# An antibody Fv against the septation protein SpoVG

The binder covered a surface of SpoVG, a septation protein from a Spirochaetota bacterium, made up of a lysine-bearing loop, nearby strands and one face of a helix. This surface mixed charged and polar side chains with hydrophobic patches. All structures and binding effects were predicted rather than measured, and may be mistaken.

Target sequence: MHDIITEVRVFPKENLGKTLGFANITILDKFVVKNLRIVQGDKGIFIGMPSNKRKNGDFIDLFFPITQDARDLITNAILEKYKEISNDPSAVSS

Starting Fv: VH: EVQLVESGGGLVQPGGSLRLSCAASGFSIDFQLMHWVRQAPGKGLEWVASILLKKDKIYYADSVKGRFTISADTSKNTAYLQMNSLRAEDTAVYYCARESYLDSRSGRSVMAYWGQGTLVTVSS VL: DIQMTQSPSSLSASVGDRVTITCRASQSISNYLAWYQQKPGKAPKLLIYSADKLLSGVPSRFSGSRSGTDFTLTISSLQPEDFATYYCQQSYSYPYTFGQGTKVEIK

Structure prediction before any mutation:
């Protein structure tokens, strides 16, 4: 097993400010996590985790990596697919 | 696994040139801010240059402006530092580093990944 | 340019001691402050980012704090493997700048 992320779908969006699009990932062909955000920061692109807004205005992540290796795994899988779609809009999954 | 491997260091005379390479693996350099940071023998760390390819942004320290050129080749996933008109004070270990966002909330980033460095010695 | 003034430049301490290293920015840098550990012949290793956030995998004896433009790295109980030089670094604005370093020696 070289990669626990077994499918990535990317949905590019325009006119959402710093949000470039959304992604869904499939883990081990068994679990889907939806609504990851592809965000353009001033110093690069990062992936926003699915979250809820609390009544005090704060956000809480519903799914998140607890190690940097896991964060990089998710980020790299999504950005690889994002790059493919930007070059070829017919690409659907990785 | 994210890895950065520098190469191209060596001994060069004052006024000479060298090109350093930083081969990246485990991520695409297209989307991430890349840096060169140097450390003279027995001295502290000094930021040298940065490149963010996706936004065509390049930055240099004043001490190297006009002499050094940072670039990157996406097909080789490699960043470069072309060093011209080298001076004795450019003698240092040169590190490449990737700046990363380490959480999804703060919008803050940091040089989280570093290579092992390559030594440049400028001496007669 | 933002100057980072780090103190002390060196210290000696015993295993188990509480060690405090400070870093002062010449102007406000918000929480754009990182702490690195560097051992001889090795690249710097990130310990703390955003002034007080511990990198995953770094021992919990390391902590960071901020009061205005003053930043502190604390090692709550010094271990033999903590012999190293420590650097603060600001990333608020270019040029990025580092403190001059603090060498920690274990007695």
């Amino acid at each position: 097993m070289h990669d626990i992320i077994t499918e990535v779908r990317v949905f590019p969006k325009e006119n959402l400010g710093k949000t470039l699009g959304f992604a869904n990932i499939t883990i081990l062909d068994k679990f889907v996590v939806k609504n990851l955000r592809i965000v353009q920061g001033d110093k690069g692109i990062f992936i926003g985790m699915p979250s809820n807004k609390r009544k005090n205005g704060d956000f809480i992540d519903l799914f998140f990596p607890i190690t940097q290796d896991a964060r990089d795994l998710i980020t790299n899988a999504i950005l690889e697919k994002y790059k493919e779609i930007s070059n070829d809009p017919s690409a659907v999954s990785s | 696994e994210v890895q950065l491997v520098e190469s191209g260091g060596g001994l060069v005379q004052p006024g000479g040139s060298l090109r350093l390479s930083c081969a990246a693996s485990g991520f695409s350099i297209d989307f991430q801010l890349m840096h060169w940071v140097r450390q003279a023998p027995g001295k502290g760390l000094e930021w040298v240059a940065s490149i963010l390819l996706k936004k065509d942004k390049i930055y240099y320290a004043d001490s190297v402006k006009g002499r050094f050129t940072i670039s990157a080749d996406t097909s080789k996933n490699t960043a470069y530092l072309q060093m011209n008109s080298l001076r004795a004070e450019d003698t240092a270990v040169y590190y490449c580093a990737r700046e990363s966002y380490l959480d999804s909330r703060s919008g803050r980033s940091v040089m989280a990944y570093w290579g092992q460095g390559t030594l440049v010695t400028v001496s007669s | 340019d933002i100057q980072m003034t780090q103190s002390p430049s060196s210290l000696s301490a015993s295993v188990g001691d509480r060690v405090t290293i400070t870093c002062r920015a010449s102007q406000s840098i918000s929480n754009y402050l990182a702490w690195y550990q560097q051992k001889p012949g090795k690249a710097p290793k990130l310990l703390i980012y955003s002034a007080d956030k511990l990198l995953s995998g770094v021992p919990s004896r390391f902590s960071g704090s901020r009061s205005g433009t003053d930043f502190t790295l604390t090692i709550s109980s010094l271990q033999p493997e903590d012999f190293a030089t420590y650097y603060c670094q600001q990333s608020y604005s270019y040029p990025y700048t580092f403190g001059q370093g603090t060498k920690v020696e274990i007695k």

Heavy- and light-chain residues carry the prefixes H: and L:, and unprefixed residues belong to the target. Numbering is sequential along each chain and follows no antibody scheme. Each trial was made on, and compared with, the running best.

## The Gln40 strand and the helix around Lys83

In trial 1, H:K54N made computed binding go up. In CDR-H2, H:Lys54 had rested against Ile45, whereas the shorter asparagine hydrogen-bonded to Gln40. A backbone hydrogen bond also formed between H:Leu33 and Lys43. A neutral amide probably suited this spot better than a positive charge beside a hydrophobic residue. The change was carried forward.

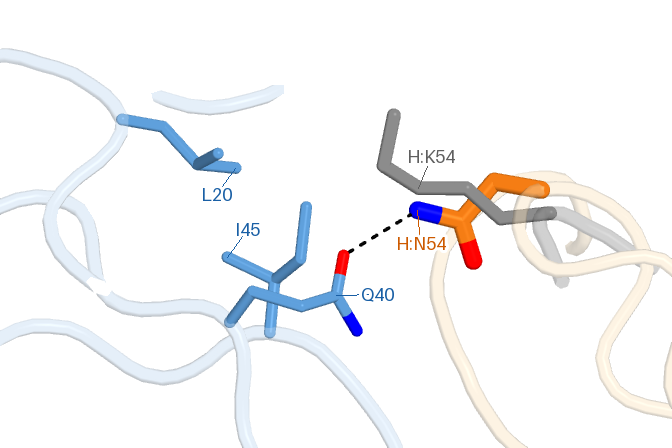
H:K54N near Leu20, Gln40 and Ile45, with the old side chain in gray, the new one in orange and target residues in blue. Dashes in these pictures mark polar contacts in a single prediction; a bond that most other predictions lack is treated as absent in the text.

Computed binding rose again in trial 2, with H:S28V. The CDR-H1 serine had only grazed Lys83, but valine lay against both Leu79 and Lys83, and the backbone of framework residue H:Thr74 gained a hydrogen bond to Lys83. The branched side chain likely covered nonpolar surface on the leucine and the lysine's hydrocarbon stem. This variant became the running best.

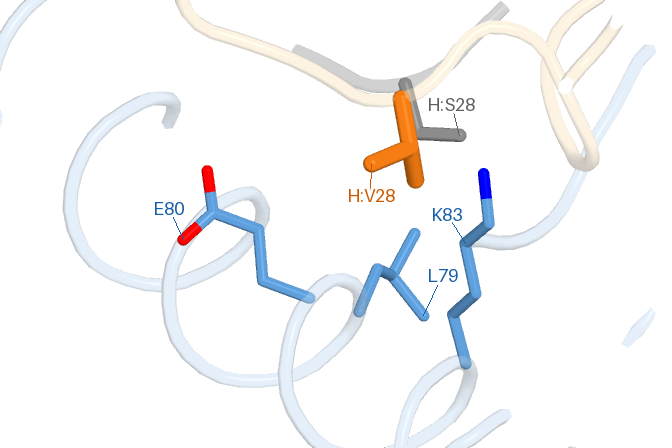
H:S28V with target residues Leu79, Glu80 and Lys83.

Trial 3 introduced H:F31H, and computed binding went down sharply. H:Phe31, also in CDR-H1, had nestled among Ile45, Leu79, Tyr82 and Lys83. Histidine kept the backbone hydrogen bond and side-chain contact with Ile45 but lost the helix residues. Hydrogen bonds from H:Gln32 to Ile45 and H:Leu33 to Lys43 disappeared too, as did the contact of H:Glu99 with Lys43. The smaller, more polar ring apparently could not bridge strand and helix. Phenylalanine was retained.

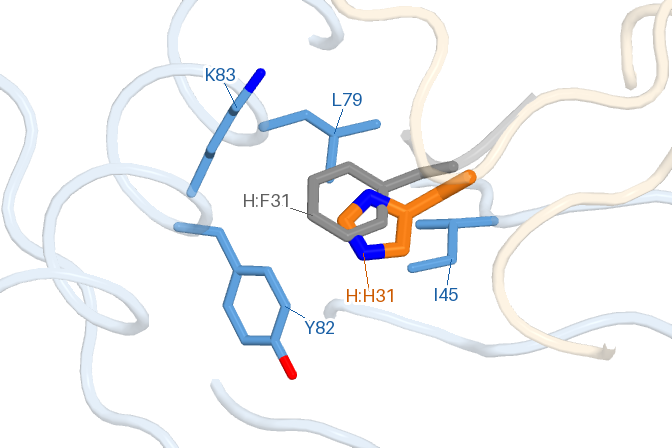
H:F31H among Ile45, Leu79, Tyr82 and Lys83.

## Around Gln68 and the salt bridges

The pair H:S106D/L:S56E left computed binding about the same in trial 4. Neither serine nor aspartate at H:106, in CDR-H3, held a steady contact with the target. In CDR-L2, L:Ser56 had brushed Ile66 and Thr67, and glutamate settled against Thr67. Neither new acid formed a salt bridge, which may explain the lack of effect. The pair was not adopted.

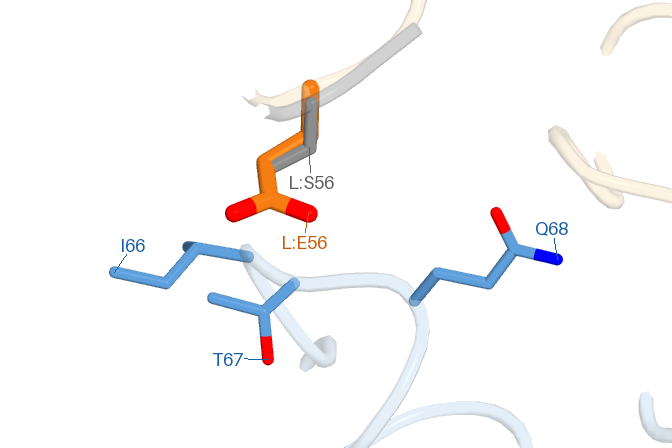
L:S56E beside Ile66, Thr67 and Gln68.

With H:R98I in trial 5, computed binding fell. H:Arg98, at the base of CDR-H3, had formed a salt bridge with Asp72, while isoleucine made no lasting target contact. The hydrogen bonds of H:Gln32 and H:Leu33 were lost, and the backbone bond to Asn76 shifted from H:Gly26 to H:Phe27. Arginine, which was kept, seemed both to match the helix's acid and to help position CDR-H1.

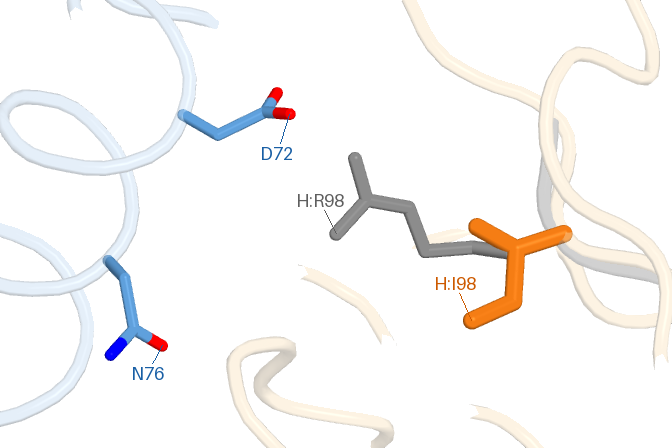
H:R98I with Asp72 and Asn76.

Trial 6 combined H:D30Q/H:L102Y, and computed binding went down. In CDR-H1, H:Asp30 had formed a salt bridge with Lys83, which neutral glutamine scarcely reached. In CDR-H3, tyrosine preserved the contact of H:Leu102 with Gln68 but not its backbone hydrogen bond to Arg71. H:Gly26 also lost its bond to Asn76. The missing charge pair was a plausible cause, although the effects of the changes could not be separated. Both were discarded.

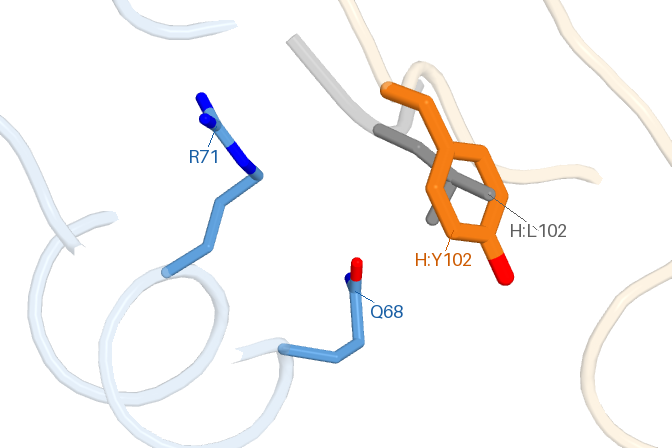
H:L102Y next to Gln68 and Arg71.

A large drop in computed binding followed H:R105S in trial 7. Despite lying near the like-charged Arg37, H:Arg105 of CDR-H3 had formed a salt bridge with Asp61, hydrogen-bonded to Ser51 and leaned on Phe59. The variant could not be placed reliably on the target, so its contacts were unknown. Serine presumably lacked the reach and charge to hold this patch, and arginine stayed.

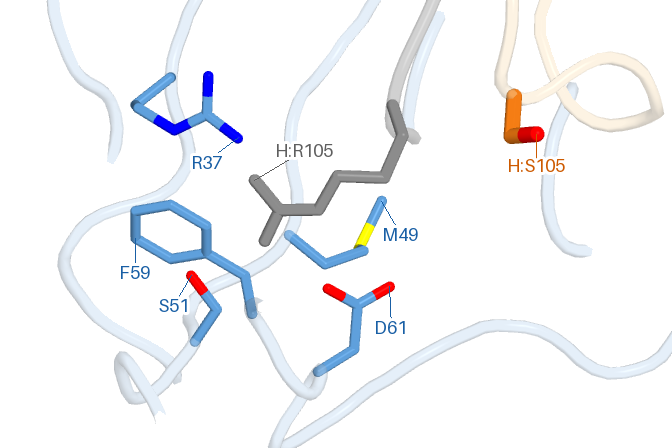
H:R105S, laid onto the earlier design's pose, with Arg37, Met49, Ser51, Phe59 and Asp61.

In trial 8, H:A112L/L:Y32E raised computed binding. Neither original residue had engaged the target steadily. H:Leu112 in CDR-H3 now reached Gln68, while H:Leu102 lost its contact there, and L:Glu32 in CDR-L1 formed a salt bridge with Lys43. The longer aliphatic side chain, the complementary charge or both could have been responsible. The changes entered the running best together.

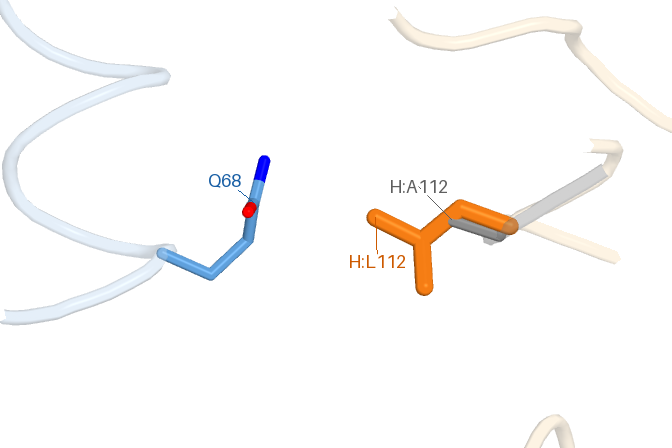
H:A112L beside Gln68.

Computed binding held roughly level with H:D30E/H:M111I in trial 9. Glutamate maintained the salt bridge to Lys83, though without aspartate's close packing, and H:111 in CDR-H3 had no stable target contact before or after. Elsewhere, H:Glu99 replaced L:Glu32 as the salt-bridge partner of Lys43 and H:Leu52 met Gly44, while H:Gly26 released Asn76 and H:Val28 released Lys83. Either acid appeared acceptable at H:30, but the running best stayed as it was.

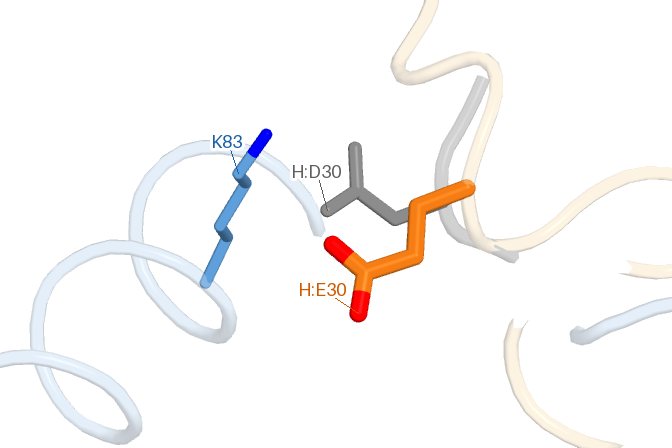
H:D30E with Lys83.

## The rim of the interface

H:F27D sent computed binding steeply down in trial 10. H:Phe27 in CDR-H1 had made only glancing contact with Asn76, and the aspartate variant gave no dependable bound structure. Target contacts did not explain so large a loss. An aromatic residue here often supports the fold of CDR-H1, so a charge may have disturbed the loop. The change was rejected.

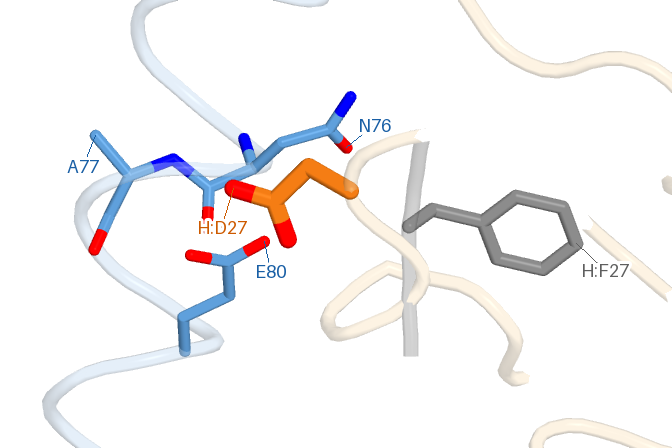
H:F27D, laid onto the earlier design's pose, with Asn76, Ala77 and Glu80.

Trial 11 tested H:K55T, which lowered computed binding. H:Lys55 in CDR-H2 had lain along Gln40, whereas threonine made no persistent contact, and the backbone bond between H:Leu33 and Lys43 was lost. Threonine was probably too short to reach the strand, and lysine remained.

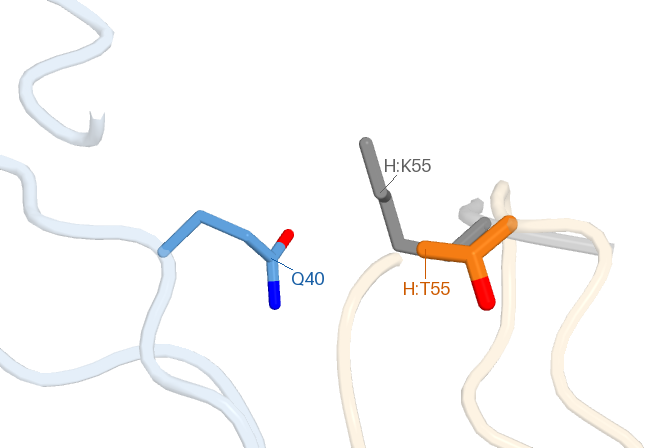
H:K55T near Gln40.

Computed binding was essentially unchanged by L:D52S in trial 12. This CDR-L2 position stayed clear of the target with either residue, so its charge seemed to matter little. The change was not kept.

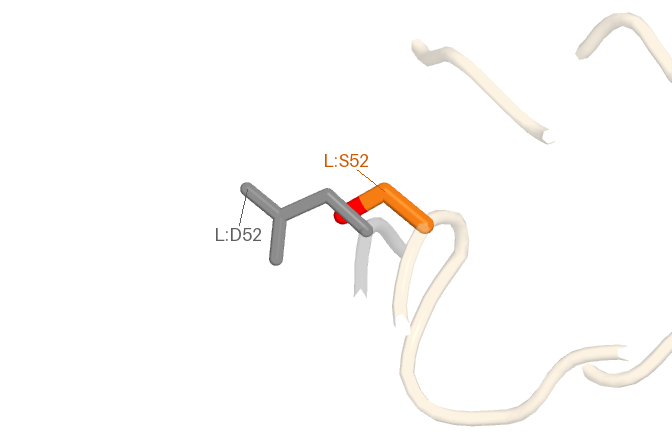
L:D52S, with no target residue close enough to be drawn.

In trial 13, L:L55F made no clear difference to computed binding. Phenylalanine extended from CDR-L2 to Gln68, which leucine had not engaged. H:Leu112 already touched that glutamine, and further coverage of a polar side chain may have offered little. The running best kept leucine.

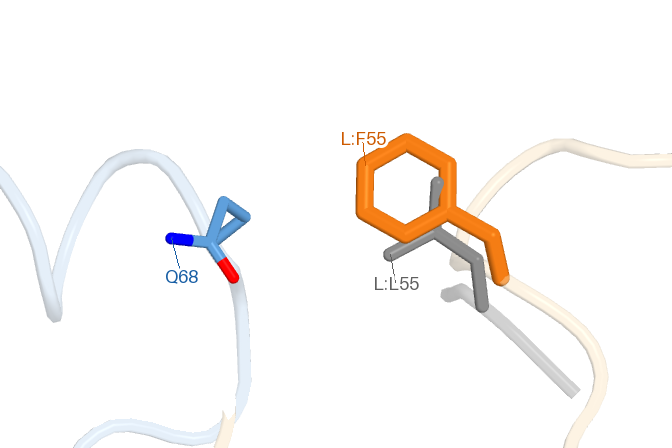
L:L55F beside Gln68.

## The Lys43 loop and its surroundings

Trial 14 made the change H:Y101L, and computed binding went far down. H:Tyr101 in CDR-H3 had lain across Gly41, Lys43, Gly44 and Phe46 and hydrogen-bonded to the backbone of Asp42 and Lys43. Leucine retained only the contacts with Gly44 and Phe46. Glycines leave a loop's backbone accessible, which likely favored a flat ring bearing a hydroxyl. Tyrosine was retained.

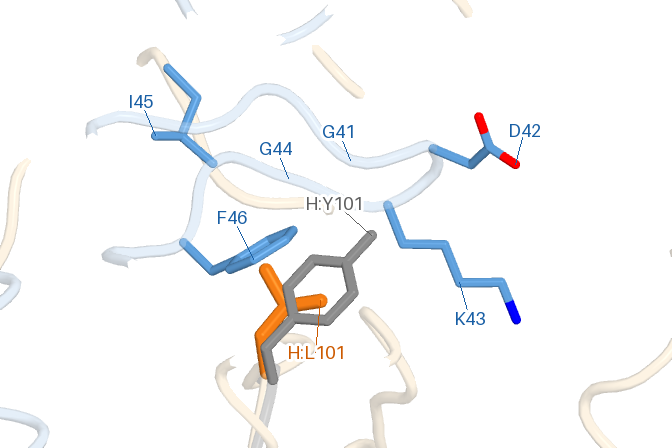
H:Y101L with the target segment from Gly41 to Phe46.

After H:V110A/L:L55F in trial 15, computed binding stayed about where it was. Neither valine nor alanine at H:110, in CDR-H3, contacted the target consistently, and L:Phe55 again reached Gln68. H:Leu52 shifted from Lys43 to Gly44, and H:Glu99 gained a salt bridge with Lys43. Since L:L55F alone had been neutral, trimming the valine also appeared to have little effect. Neither change was carried forward.

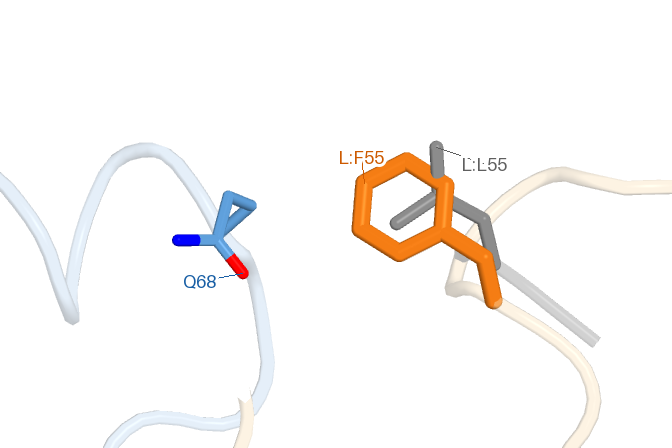
L:L55F with target residue Gln68.

Computed binding declined with H:L33E in trial 16. Like leucine, glutamate at this CDR-H1 position sat against Lys43 and shared a backbone hydrogen bond with it, so the contacts did not account for the decline. No salt bridge formed, and another acid near H:Glu99 and L:Glu32 may have been costly to bury. Leucine stayed.

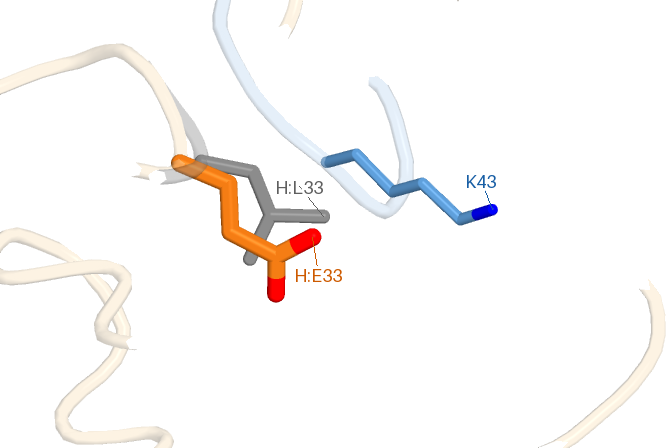
H:L33E next to Lys43.

In trial 17, H:L52V brought computed binding down by a wide margin. H:Leu52 in CDR-H2 had pressed against Lys43, whereas valine only skimmed Asp42 and Gly44. The hydrogen bonds of H:Gln32 and H:Leu33 to the target backbone were lost. H:Asn54 gained contact with Ile45, and H:Glu99 traded its packing against Lys43 for a salt bridge, but these did not compensate. Leucine's extra length probably helped seat the loop, and the change was discarded.

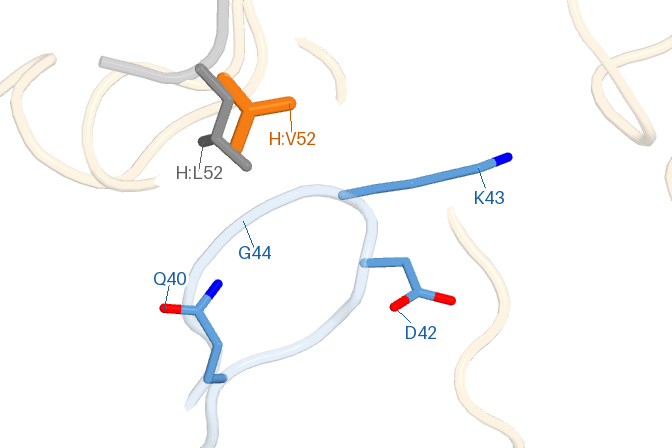
H:L52V with Gln40, Asp42, Lys43 and Gly44.

## The interface as a whole

The best design overall came from trial 8 and carried H:S28V/H:K54N/H:A112L/L:Y32E. Its computed binding was far above that of the starting Fv, and its interface was predicted with confidence.

Final Fv: VH: EVQLVESGGGLVQPGGSLRLSCAASGFVIDFQLMHWVRQAPGKGLEWVASILLNKDKIYYADSVKGRFTISADTSKNTAYLQMNSLRAEDTAVYYCARESYLDSRSGRSVMLYWGQGTLVTVSS VL: DIQMTQSPSSLSASVGDRVTITCRASQSISNELAWYQQKPGKAPKLLIYSADKLLSGVPSRFSGSRSGTDFTLTISSLQPEDFATYYCQQSYSYPYTFGQGTKVEIK

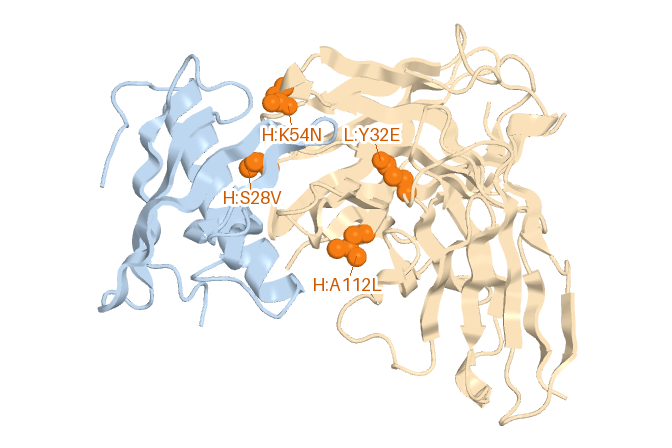
The whole final complex, with the target in pale blue, the binder in pale orange and side chains that differ from the start as orange spheres.

The predictions favored a binder that enclosed the Lys43 loop with tyrosine at H:101 and leucines at H:33 and H:52. On the adjoining hydrophobic patch, they favored phenylalanine at H:31 between Ile45 and the helix, with valine at H:28 against Leu79. Gln40 was best served by an amide at H:54 and a long side chain at H:55. Charges were favored where they had partners: arginine at H:98 for Asp72, arginine at H:105 for Asp61 and probably an acid at H:30 for Lys83. Leucine at H:112 and glutamate at L:32 were supported only as a pair.

The predictions argued against shortening the side chains around the loop, removing either arginine, making H:31 more polar, or placing an acid at H:33 or H:27, even though H:Phe27 hardly met the target. Added contacts from CDR-L2 to Thr67 or Gln68 brought no computed benefit.